Substitutions in a minibinder against a Sphingomonas RelE/ParE family toxin

The binder covered a helical face of this type II toxin-antitoxin system toxin, along with the edge of an adjoining sheet. That surface mixed exposed hydrophobic side chains with acidic and basic patches. The second helix of the 74-residue binder supplied most of the starting contacts.

Target: MAEYRLTPRAQRDLDGVFDYTVARWGVAQAMRYTDFIEAACADAAEAPQQAQGCANIRPGYRRRSVEQHVVYFRPTSYGIAVIRILHQRMDATRHL

Starting binder: MSLAEKAKEALKYYIEEYKKGKISEKDLAKMYKFYRDIKTIERWAKGGDDDDDDDVEEYKELYKEVKKEFKEFI

Here is the predicted structure of the unmutated complex.
């Protein structure tokens, strides 16, 4: 079974998304949105090579959009390692 | 039960307490983040042969500490 693993930086990214969402829409919505992003990570882990490449940013990285965020990850033997979770309006070249 | 499964059960309890007004939004948010931390730590600690990330060693050490302290949380 394929797995996703959040690097320490990706974990902090998602904590930030959670905190922002709590402040705007409350903890219940924040948990639902955060779980939704993690479900997308699990889905990406099952077929990492189907995700869009981002060689212009970093060779070997791939990305998947989830609502207002983009999950940046690299394929691994176990599935994927999630490197960053950035808002879709952020410039990935400045944050990867 | 794994540590992550035990933490998930604790989170379910916290969700019910929040709905009853017995704990704050801040308390529930902290428990949710704790659950997510345990889940991530456990996945890295159970890593396979392809553990070439610098972060793996940090998570293995953290997992040992969390296992030691987990009894007090539950």
């Amino acid at each position: 079974m394929a797995e996703y693993r959040l690097t320490p930086r990706a974990q902090r990214d998602l904590d930030g998304v959670f905190d922002y969402t709590v402040a705007r829409w409350g903890v219940a919505q924040a948990m639902r949105y955060t779980d939704f992003i993690e479900a997308a990570c699990a889905d990406a882990a099952e077929a990492p090579q189907q995700a869009q490449g981002c060689a212009n940013i970093r060779p070997g990285y791939r990305r998947r959009s989830v609502e207002q965020h983009v999950v940046y990850f690299r394929p691994t033997s176990y599935g994927i390692a999630v490197i960053r979770i950035l808002h879709q309006r952020m410039d990935a070249t400045r944050h990867l | 039960m794994s540590l992550a499964e035990k933490a998930k059960e604790a989170l379910k309890y916290y969700i019910e307490e929040y709905k009853k007004g017995k704990i704050s939004e801040k308390d529930l948010a902290k428990m949710y983040k704790f659950y997510r931390d345990i889940k991530t730590i456990e996945r890295w600690a159970k890593g396979g042969d392809d553990d070439d990330d610098d972060d793996v060693e940090e998570y293995k050490e953290l997992y040992k500490e969390v296992k030691k302290e987990f009894k007090e949380f539950i």

Every structure and every gain, loss or tie described here was computed, not measured. Each mutant was made from, and compared with, the best design so far, called the reference. Substitutions always refer to the binder.

1. Predicted binding after A29D + G48V deteriorated sharply. A29, in helix 2, had rested against target F18, while loop residue G48 had only grazed target R5. The mutant could not be placed reliably, so its contacts were unknown. Burying a carboxylate against an aromatic ring was a plausible cause, but so was stiffening the loop. The starting design remained the reference.

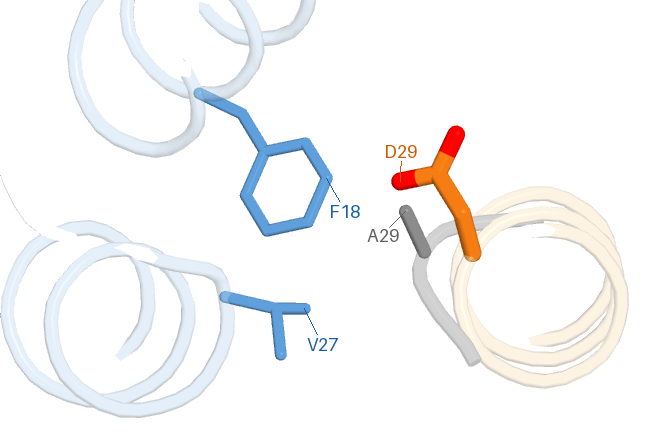
A29D near target F18 and V27, with the mutant laid onto the earlier pose, the old side chain gray, the new one orange and target residues blue. These views use one predicted model apiece and draw its polar contacts as dashes; the text counts only contacts that most of the models share.

2. Given W44L + G48Q, the mutant was expected to fall far short of the reference. W44, late in helix 2, had covered target R5, L6 and T7 and hydrogen-bonded to the L6 backbone. Leucine reached only R5, to which Q48 made a backbone hydrogen bond. Binder R36 and D37 also lost their hydrogen bonds to target Q11. Either substitution could have been responsible, and neither was kept.

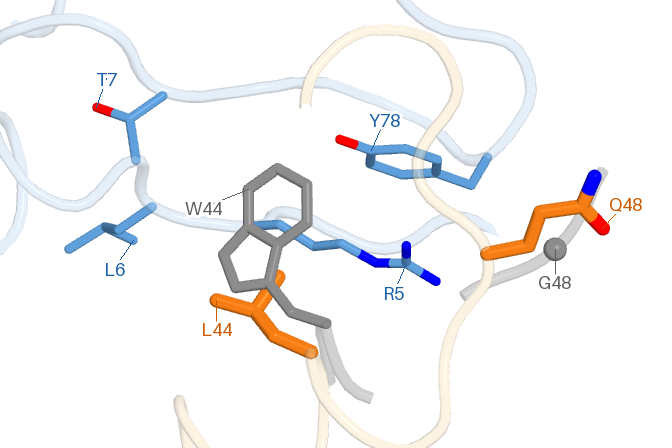
W44L + G48Q beside target R5, L6, T7 and Y78.

3. D37L strengthened predicted binding. In the middle of helix 2, D37 had hydrogen-bonded to target Q11 but sat close to the like charge of target D15. Leucine only brushed Q11, suggesting that relief of repulsion outweighed the lost bond. Binder R43 also gained contacts with target R5, and binder K46 paired with target E3, although binder D53 lost its salt bridge to target R74. This mutant became the reference.

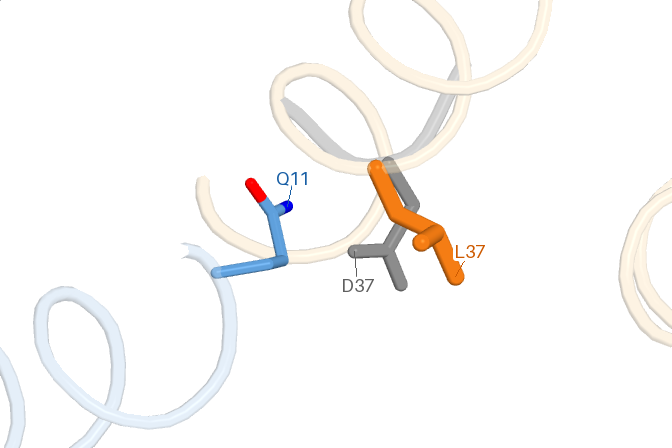
D37L beside target Q11.

4. Once Y18M was made, the modelled interaction was undermined. Both side chains at this helix 1 position touched target V27, and the small rearrangements elsewhere offered no clear explanation. The rigid ring may have supported that end of the interface better than flexible methionine. Y18 was retained.

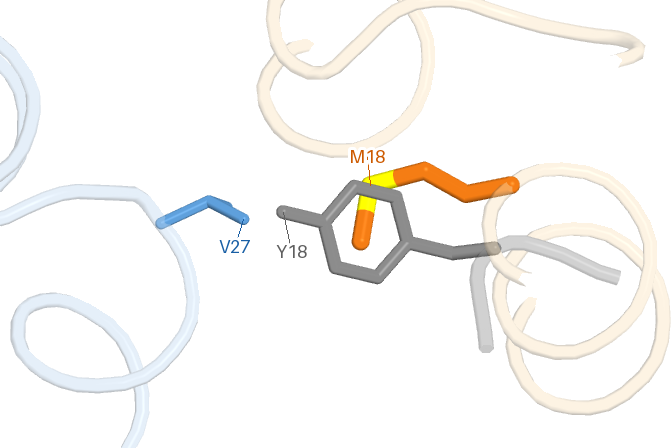
Y18M beside target V27.

5. With E58V, predicted binding was essentially unaffected. E58, in helix 3, had lain against target P8 and formed a salt bridge with target R12, whereas valine made no lasting contact. These interactions appeared dispensable in this background, perhaps because an exposed ion pair gains little over solvation by water. The reference was unchanged.

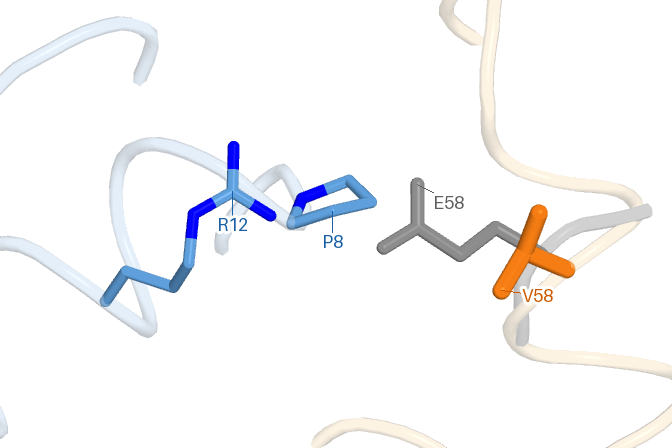
E58V near target P8 and R12.

6. Computed binding after L37R + R43K remained comparable. R37 formed a salt bridge with target D15. Further along helix 2, K43 kept the hydrogen bond to the backbone of target Y4 and the packing against target R5, but lost arginine's other bonds to those residues. A gain may have offset a loss, or both may have mattered little. The pair was not adopted.

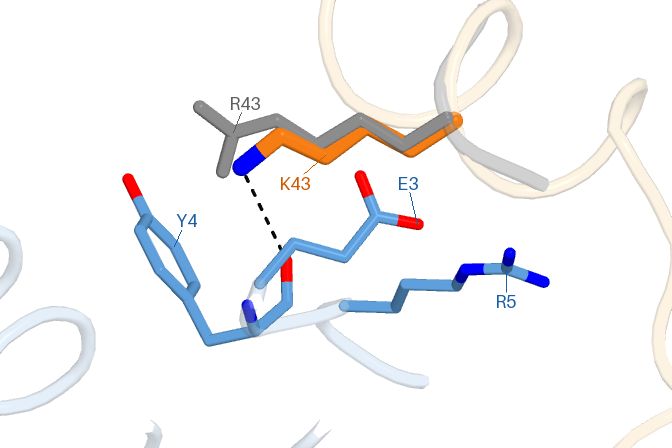
R43K beside target E3, Y4 and R5.

7. Given L28Y + K39E, the mutant was expected to bind less well than the reference. In helix 2, L28 had touched both target V27 and M31, while tyrosine reached only V27. Reversing the charge at position 39 removed a salt bridge to target E38. Poorer hydrophobic fit and an acid facing an acidic patch were both credible causes, and the mutant was dropped.

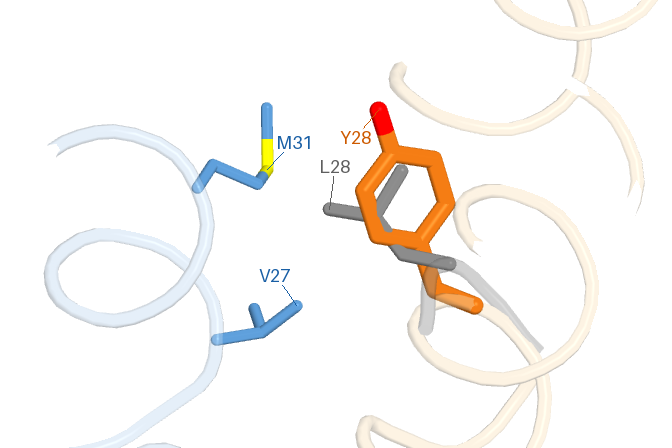
L28Y near target V27 and M31.

8. E58D + Y59E left predicted binding about as it was, although the pose shifted. In the reference, Y59 of helix 3 had packed against target T7 and P8 and hydrogen-bonded to the backbone of target L6 and T7. E59 instead touched target T76, and position 58 exchanged target R12 for R74 as its salt-bridge partner. Binder D50 lost contacts with target R74, T76 and S77. This end of the binder seemed to allow alternative arrangements, but the reference stood.

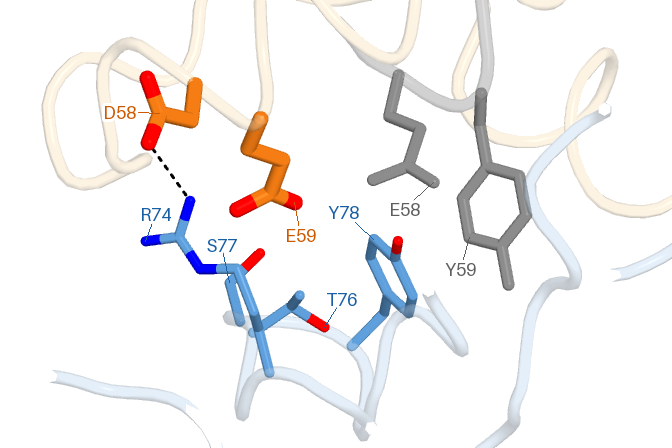
E58D + Y59E near target R74, T76, S77 and Y78, with the old binder laid onto the new pose.

9. Once D50E was made, the modelled interaction was preserved. Loop residue D50 had touched target T76 and hydrogen-bonded to target R74 and S77, while the longer glutamate found no stable partner. Those loop contacts apparently contributed little at this stage, and D50 stayed.

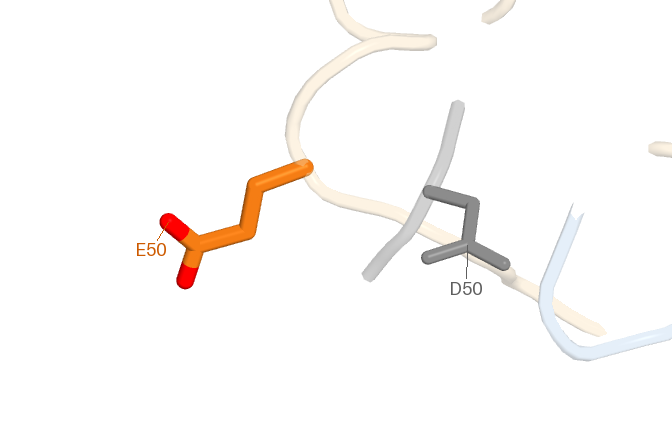
D50E, with the old binder laid onto the new pose and no target residue near enough to be drawn.

10. With E25Q + T40N, binding was predicted to be favoured. At the start of helix 2, Q25 kept glutamate's packing and backbone hydrogen bond with target V27, without bringing a charge to that hydrophobic patch. N40, like threonine, touched target L6 and hydrogen-bonded to target Q11, but its amide also reached the L6 backbone. Either feature could have helped, and both substitutions entered the reference.

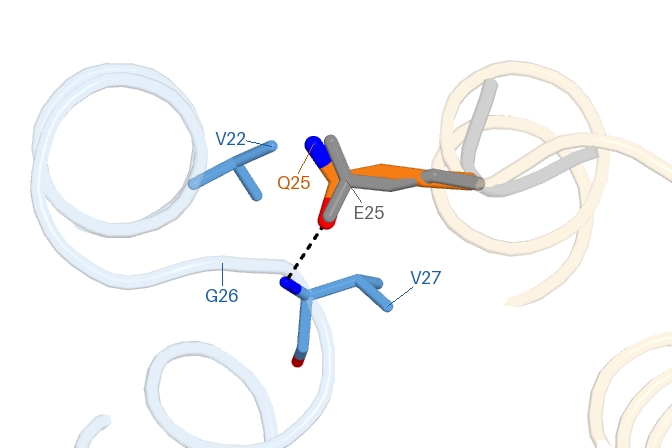
E25Q beside target V22, G26 and V27.

11. Predicted binding after W44V + D49E improved. Valine touched only target R5, giving up tryptophan's contacts with target L6 and T7, and neither acid at loop position 49 engaged the target consistently. The contacts did not explain the gain. It did show that tryptophan was dispensable here, so the lost ring alone was an unsafe explanation for mutant 2. Both substitutions were carried forward.

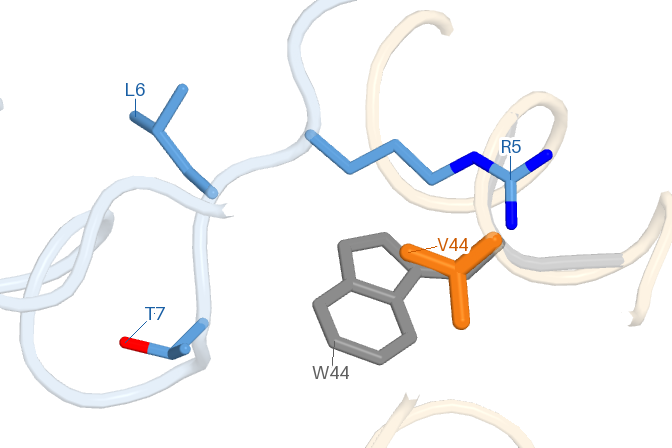
W44V beside target R5, L6 and T7.

12. Given E58S, the mutant was expected to fall short of the reference. Serine lost the contacts with target P8 and R12, and neighbouring binder Y59 lost its hold on target L6 and T7. Valine had given up the same direct contacts without penalty, so the salt bridge alone was an unlikely explanation. Serine's weak helix propensity or the altered background may have mattered. E58 was kept.

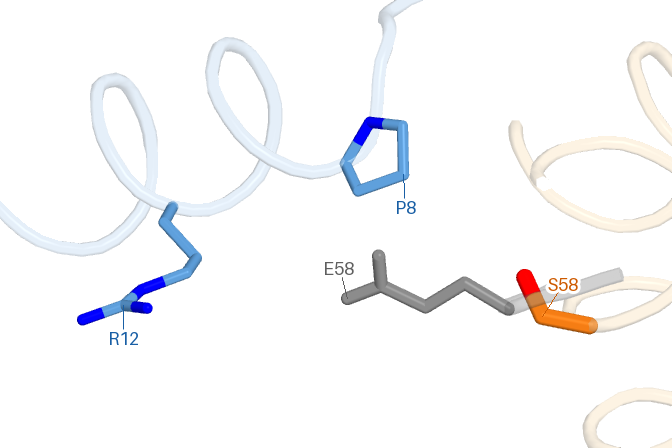
E58S near target P8 and R12.

13. V44I + D50E greatly weakened predicted binding. Isoleucine touched target R5 as valine had, and this time E50 retained the contacts with target R74, T76 and S77. Nothing in these contacts accounted for so large a loss. The earlier neutrality of D50E cast suspicion on isoleucine, but that result came from a different reference. Both were discarded.

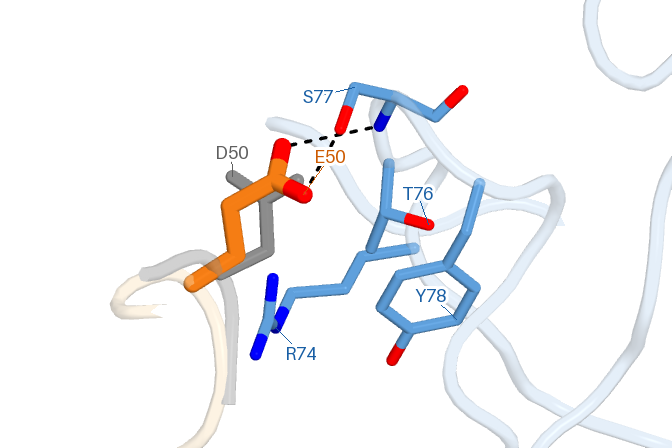
D50E beside target R74, T76, S77 and Y78.

14. Once Y32T + R36Y was made, the modelled interaction was severely undermined. At the centre of helix 2, Y32 had spanned target F18, M31, T34 and D35, hydrogen-bonding to D35 and the M31 backbone. Threonine kept only the packing against F18 and M31. Y36 picked up F18 and a bond to D35, but lacked arginine's contact with target L14 and salt bridge to target D15. The relocated ring apparently could not replace the original pair, which was retained.

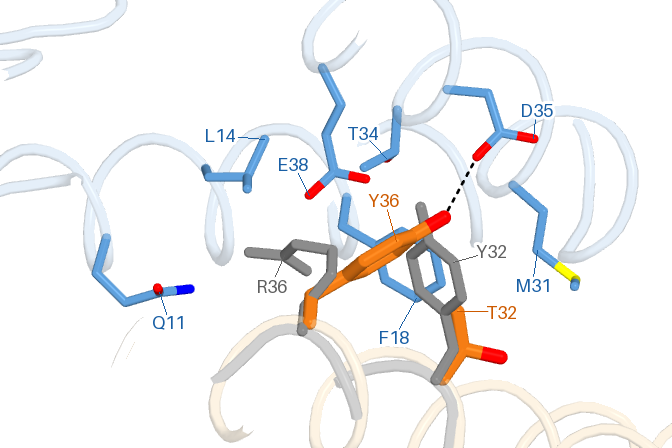
Y32T + R36Y among target Q11, L14, F18, M31, T34, D35 and E38.

15. With A29G, binding was predicted to be strongly disfavoured. Alanine's methyl group had packed against target F18, whereas glycine scarcely reached target F18 or V27. The substitution probably left a gap and made helix 2 less stable. Together with mutant 1, this suggested a need for a small nonpolar side chain, and A29 stayed.

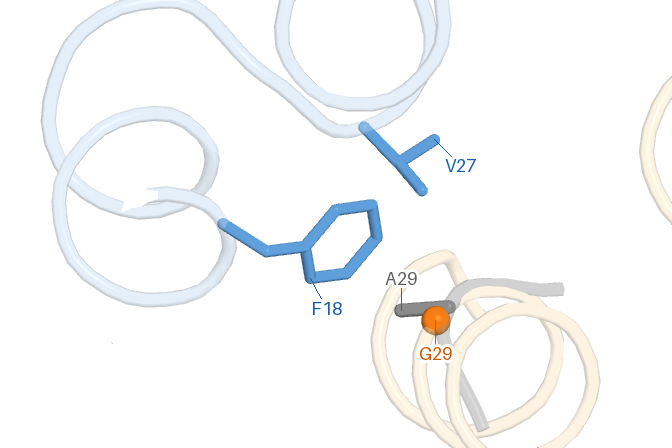
A29G near target F18 and V27.

16. Computed binding after R36N + E58K deteriorated. Asparagine only skimmed target Q11, T34 and E38, losing arginine's reach to target L14 and D15. K58 still touched target P8 but placed a positive charge near target R12. Both changes plausibly worsened the charge match, though their effects were not separated. The reference was retained.

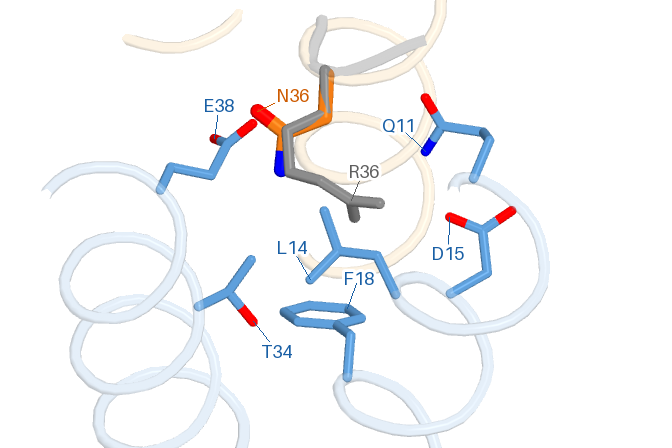
R36N among target Q11, L14, D15, F18, T34 and E38.

The best design overall was mutant 11, which carried E25Q + D37L + T40N + W44V + D49E. It had a confidently modelled interface and was predicted to bind far better than the starting design.

Final binder: MSLAEKAKEALKYYIEEYKKGKISQKDLAKMYKFYRLIKNIERVAKGGEDDDDDDVEEYKELYKEVKKEFKEFI

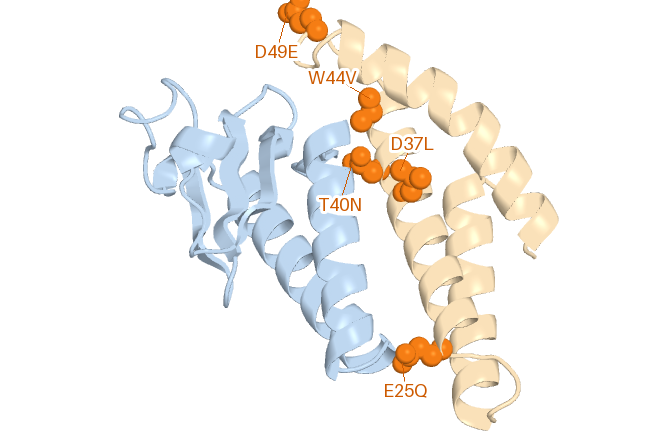
The final complex, with the target pale blue, the binder pale orange and side chains that differ from the start shown as orange spheres.

For this target, the predictions favoured an interface carried by helix 2. The hydrophobic patch of target F18, V27 and M31 was best served by alanine at binder position 29, leucine at 28 and tyrosines at 18 and 32, with a neutral amide at 25. The acidic region around target D15, D19 and E38 suited long basic side chains at binder positions 33, 36 and 39, and leucine rather than aspartate at 37. Along target Y4 to L6, the preferred design offered backbone hydrogen-bond donors at binder positions 40 and 43, with a compact valine at 44. Of these preferences, only those at 18, 29 and 37 rested on single substitutions.

The predictions argued against acids facing the acidic region, glycine at binder position 29, and replacing binder Y32 and R36 together. Leucine or isoleucine at 44 appeared only in much poorer double mutants. The binder's acidic loop and helix 3 tolerated some change early on, but later results favoured keeping D50 and E58.